Designing an antibody Fv against a Xanthomonas acylphosphatase

The target is acylphosphatase from Xanthomonas euvesicatoria pv. vesicatoria. The site is a helix and its neighbouring loops, including the tail of the chain.

Target sequence: MQAARFVVSGVVQGVWYRASTRQRAVALGLVGHARNQADGSVEVVAAGSAAALDALEAWLWQGPPAATVAAVTRTACAVPPTEDFVTG

Starting Fv: VH: EVQLVQSGAEVKKPGESLKISCKGSGYTFTYDLAGWVRQMPGKGLEWMGMIDISDSETYYSEKFKVQVTISADKSISTAYLQWSSLKASDTAMYYCARFLSSGGKEPLYWGQGTLVTVSS VL: DIVMTQTPLSLSVTPGQPASISCRSSQSLQVGGVNNLLHWYLQKPGQSPQLLIYEASNRASGVPDRFSGSGSGTDFTLKISRVEAEDVGVYYCMQTLQPPYTFGQGTKVEIK

Binder residues are marked HC (heavy chain) or LC (light chain), and unmarked residues are the target's. Numbering is sequential along each chain. At the start, HC surrounds Trp16 and makes salt bridges to Arg18, while LC covers the helix from Gln23 to Leu28. Nothing here is measured in a laboratory: every structure and outcome is computed.

1. What do LC Gly32Ile and LC Leu97Tyr do together? Prediction: little changes, and the starting design remains the incumbent, the best so far. LC Ile32 only grazes Leu28, as glycine does, and brushes Ala55. LC Tyr97 turns a faint contact with Arg24 into packing and a backbone hydrogen bond. However, LC Asn35 loses its hydrogen bond to Ala27, which may cancel any benefit.

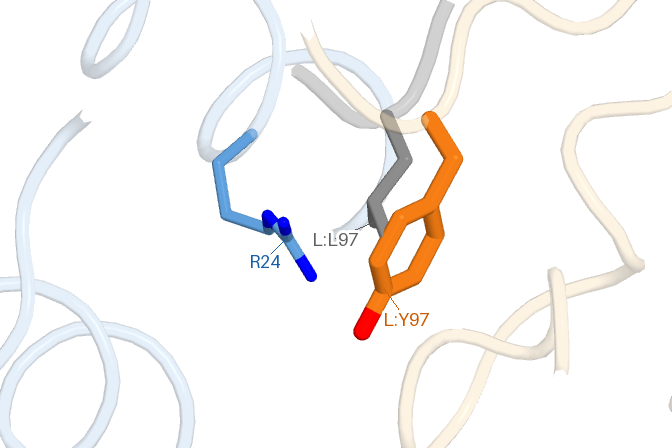
LC Leu97Tyr beside Arg24, with the old side chain gray, the new one orange and the target blue. Each close-up shows one of several predicted models, with close polar atoms joined by dashes; the text counts only contacts that most of the models share.

2. What follows from HC Phe99Leu with HC Ser102Lys? Prediction: a gain, and both changes enter the incumbent. In CDR-H3, HC 99 trades a light touch on Gln23 for one on Arg22, while HC 102 has no stable contact before or after. Nearby HC Ser101 gains hydrogen bonds to Arg22 and Asp84, so the pair may help by repositioning the loop.

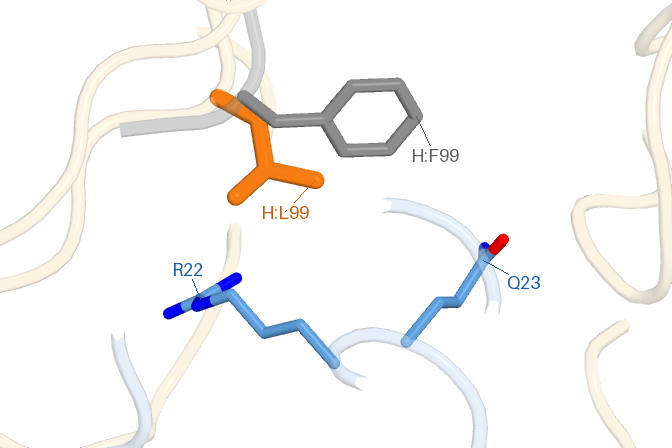
HC Phe99Leu with Arg22 and Gln23.

3. How does HC Leu99Glu fare? Prediction: it ranks level with the incumbent, so leucine stays. Glutamate replaces a marginal contact with Arg22 by a salt bridge. Hydrogen bonds disappear between HC Ser101 and Arg22, HC Thr30 and Asp84, and HC Asp52 and Thr87, plausibly offsetting the new charge pair.

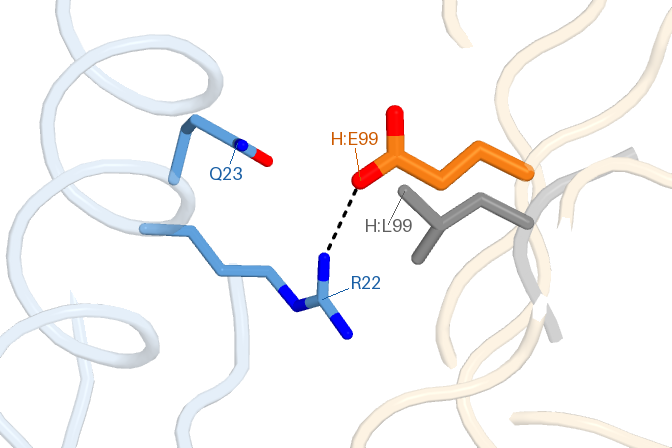
HC Leu99Glu with Arg22 and Gln23.

4. What about HC Gly104Arg, HC Glu106Gln and HC Pro107Arg? Prediction: the variant ranks better and becomes the incumbent. Where glycine skims Val26, Glu83 and Asp84, the long HC Arg104 reaches Gly29 and hydrogen-bonds to its backbone. HC Gln106 still rests on Val26 but holds Arg22 by a hydrogen bond instead of a salt bridge. HC 107 stays without a lasting contact, and the HC Gly103 backbone takes over the bond to Asp84 from HC Ser101. A more positive loop may suit the target's acidic tail, though no single change can be credited.

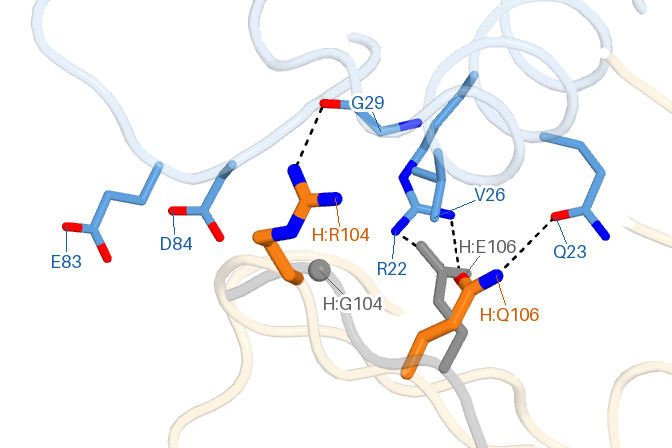
HC Gly104Arg and HC Glu106Gln with Arg22, Val26, Gly29, Glu83 and Asp84.

5. Does LC Leu97Met make a difference? Prediction: hardly any, and the incumbent stands. Both side chains lie against Arg24, suggesting that either nonpolar shape serves this CDR-L3 position. Elsewhere, HC Arg104 exchanges its bond to Gly29 for a salt bridge to Glu83.

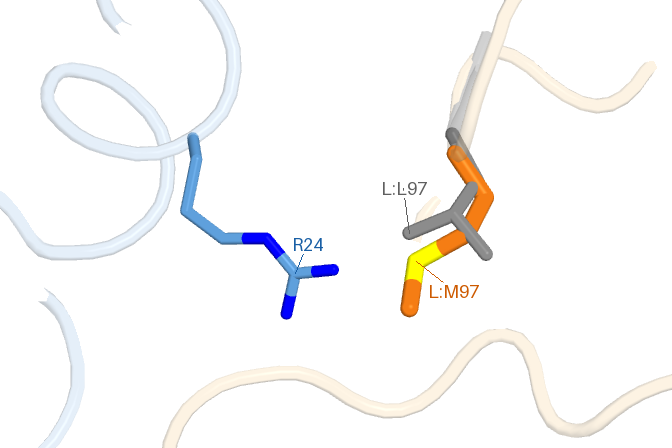
LC Leu97Met beside Arg24.

6. What comes of HC Lys102Tyr? Prediction: a slight loss, so lysine is kept. Lysine now brushes Asp84, whereas tyrosine finds no regular partner, and the HC Gly103 backbone bond to Asp84 goes. The positive charge may help hold the loop near that acid.

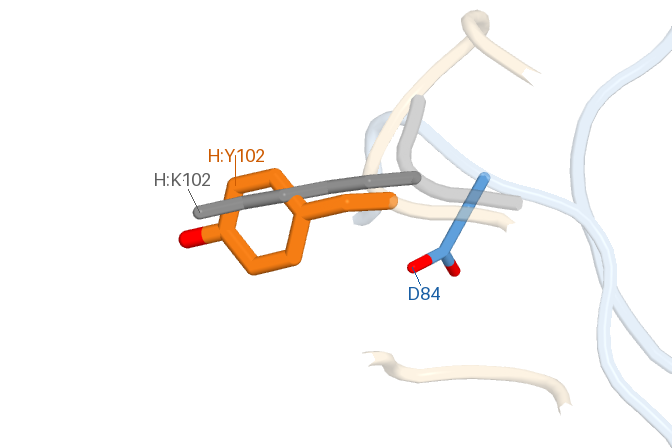
HC Lys102Tyr with Asp84.

7. How do LC Val31Ile, LC Gln98Thr and LC Pro99Ser perform? Prediction: they rank worse and are dropped. In CDR-L1, LC Ile31 covers Arg24, Ala27 and Leu28 just as valine does. The shorter LC Thr98 gives up a faint contact with Pro65, and LC Ser99 hydrogen-bonds to Trp16 where proline packs against it. HC Asp55 also stops packing against Arg18. Lost packing may be the cost, but the changes are not separated here.

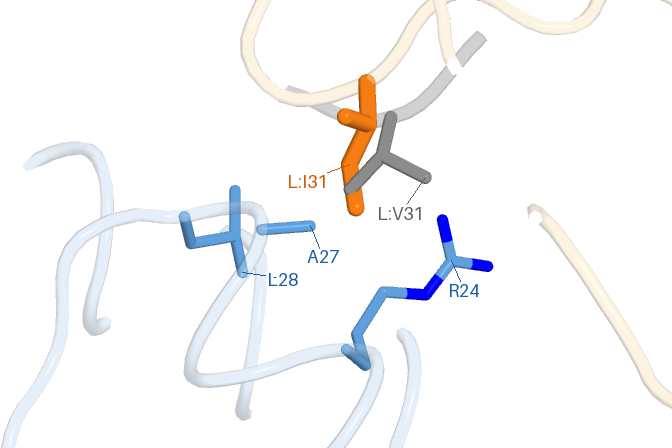
LC Val31Ile with Arg24, Ala27 and Leu28.

8. What if HC Asp52Glu accompanies LC Val31Ile and LC Pro99Ser? Prediction: roughly a tie, leaving the incumbent in place. In CDR-H2, the longer HC Glu52 keeps the Trp16 contact and Thr87 hydrogen bond and adds packing against Ala19 and Thr87, while HC Glu57 loses its bond to the Val15 backbone. The LC changes make the same contacts as in variant 7. That earlier loss may therefore stem from LC Gln98Thr, or HC Glu52 may compensate for the shared pair.

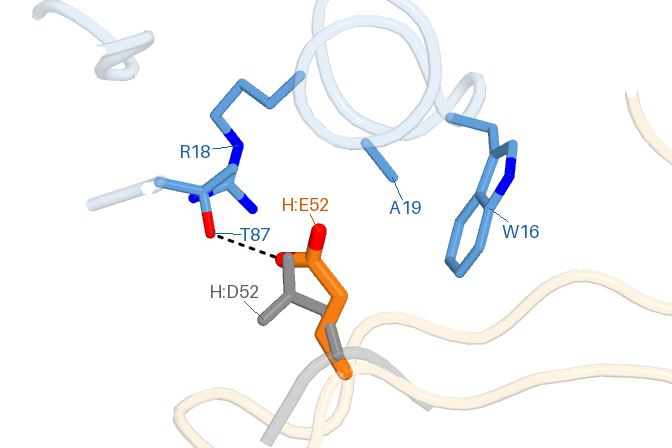
HC Asp52Glu with Trp16, Arg18, Ala19 and Thr87.

9. Where do HC Gln106Leu, LC Leu97Phe and LC Pro99Ala lead? Prediction: to a loss, and the variant is set aside. HC Leu106 lies against Gln23 and Val26 but cannot supply glutamine's hydrogen bond to Arg22. LC Phe97 keeps the packing against Arg24, and LC Ala99 meets Trp16 more lightly than proline. HC Asp52 also loses its bond to Thr87. The missing polar contacts are a possible cause.

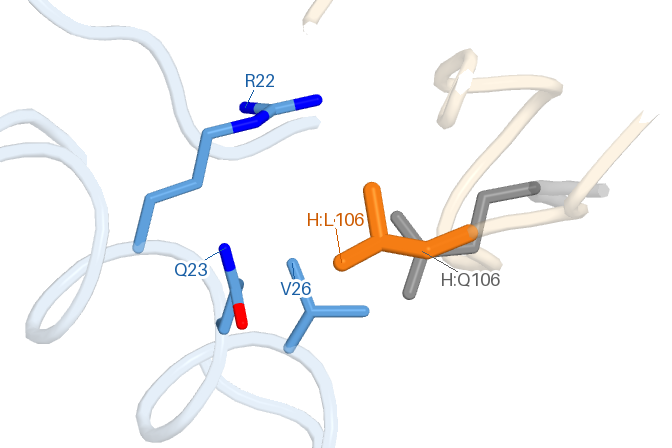
HC Gln106Leu with Arg22, Gln23 and Val26.

10. What is the effect of HC Thr30His? Prediction: essentially neutral, and threonine remains. Both residues pack against Asp84 and hydrogen-bond to it from CDR-H1, so the larger ring seems to duplicate what threonine already provides.

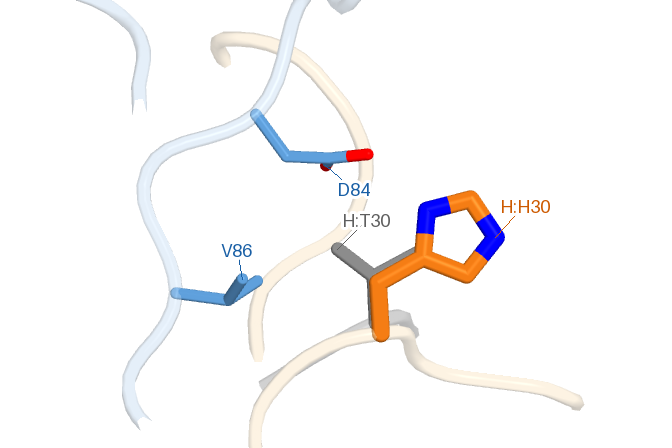
HC Thr30His with Asp84 and Val86.

11. How does LC Pro99Ala do alone? Prediction: a gain, making it the new incumbent. Proline's packing against Trp16 shrinks to a glancing contact, while neighbouring LC Gln98 settles against Pro65. Removing the rigid ring may let CDR-L3 adjust. The loss in variant 9 thus probably arises from its other changes or from the combination.

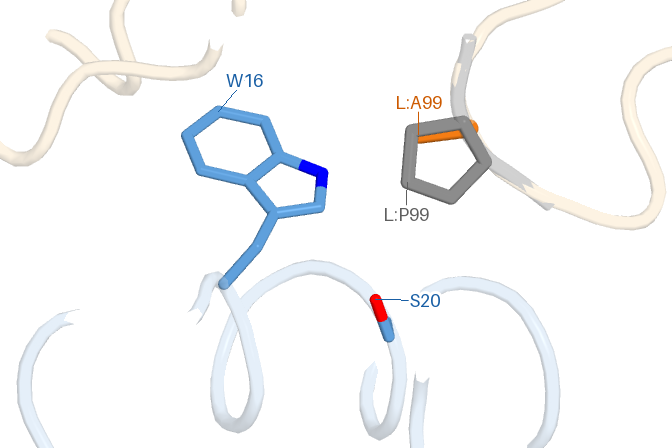
LC Pro99Ala with Trp16 and Ser20.

12. What happens with HC Leu99Asp? Prediction: it ranks far worse, and leucine is retained. Light contacts with Arg22 and Gln23 give way to a salt bridge with Arg22. HC Thr30 lets go of Asp84, and HC Tyr31 shifts from Arg22 to Asp84 and Val86. Glutamate at this position ties with an earlier incumbent, so charge alone is an unlikely explanation. The shorter aspartate may hold its charge where shedding water costs more than the bridge repays.

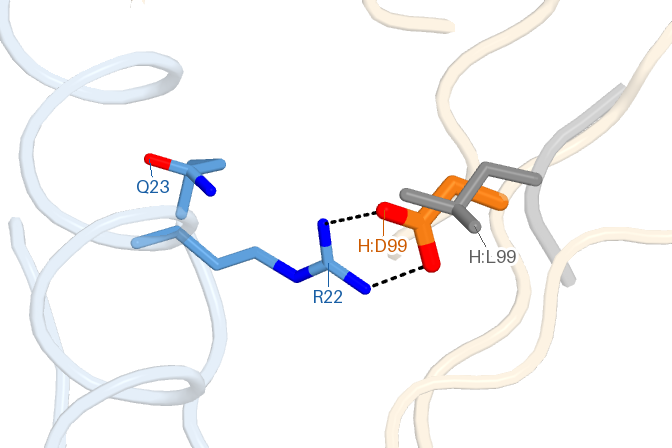
HC Leu99Asp with Arg22 and Gln23.

13. What results from HC Met50Asn, HC Gly103Lys and LC Leu97Glu? Prediction: a large loss, and none is kept. HC Asn50 still contacts Trp16, HC Lys103 keeps the backbone bond to Asp84 and adds packing against Glu83, and LC Glu97 turns a light contact with Arg24 into a salt bridge. HC Arg104 loses its bond to Gly29 but gains other contacts. These contacts do not readily explain the drop. One possibility is that polar asparagine suits the tryptophan ring less well than methionine.

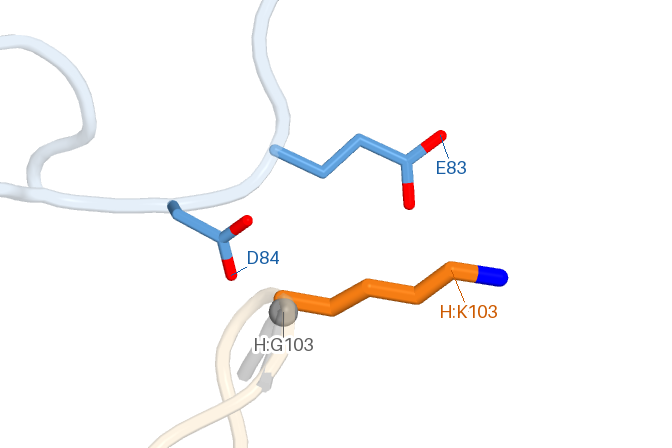
HC Gly103Lys with Glu83 and Asp84.

14. Does HC Leu108Met make a difference? Prediction: it ranks slightly better and is adopted. Neither residue makes a persistent target contact. LC Leu97 now packs against Arg24, so the effect is presumably indirect.

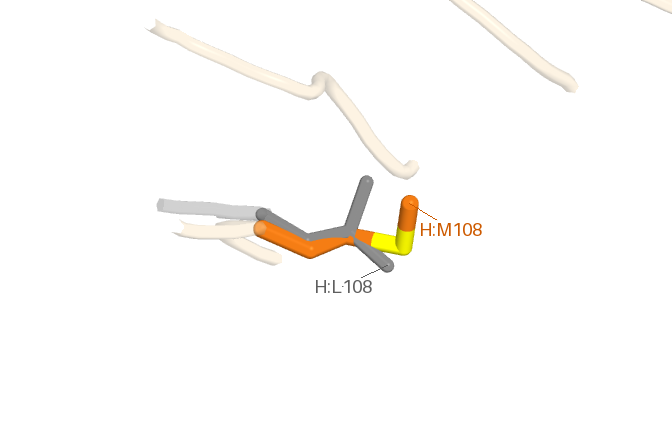
HC Leu108Met, with no target residue near enough to draw.

Variant 14 is the best overall, ranking far better than the start, with a confidently predicted interface. It carries HC Phe99Leu, HC Ser102Lys, HC Gly104Arg, HC Glu106Gln, HC Pro107Arg, HC Leu108Met and LC Pro99Ala.

Final Fv: VH: EVQLVQSGAEVKKPGESLKISCKGSGYTFTYDLAGWVRQMPGKGLEWMGMIDISDSETYYSEKFKVQVTISADKSISTAYLQWSSLKASDTAMYYCARLLSKGRKQRMYWGQGTLVTVSS VL: DIVMTQTPLSLSVTPGQPASISCRSSQSLQVGGVNNLLHWYLQKPGQSPQLLIYEASNRASGVPDRFSGSGSGTDFTLKISRVEAEDVGVYYCMQTLQAPYTFGQGTKVEIK

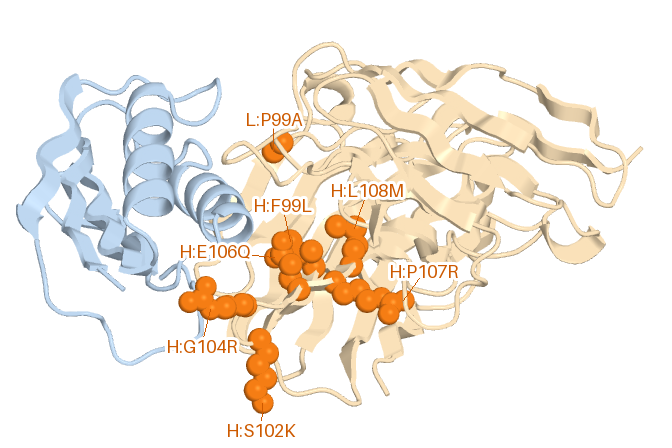
The whole final complex, with the target pale blue, the binder pale orange and side chains that differ from the start as orange spheres.

What does this target want from a binder? The predictions favor enclosing Trp16 with nonpolar and aromatic side chains at HC Leu33, HC Met50 and HC Tyr59, and meeting Arg18 with acids at HC 55 and HC 57. HC Asp52 and HC Thr30 supply hydrogen bonds to Thr87 and Asp84, while nonpolar LC Val31, LC Leu37 and LC Leu97 cover the helix. Most of these are inherited from the start and not tested singly.

In CDR-H3, the predictions favor a more positive loop, with leucine at HC 99, lysine at HC 102, arginine at HC 104, and neutral hydrogen-bonding partners for Arg22 at HC 101 and HC 106. In CDR-L3, they favor alanine at LC 99 beside glutamine at LC 98. They disfavor aspartate at HC 99, the combinations in variants 7, 9 and 13 and, mildly, tyrosine at HC 102. Adding an acid to pair with Arg22 or Arg24 brings no predicted gain in any variant that tries it.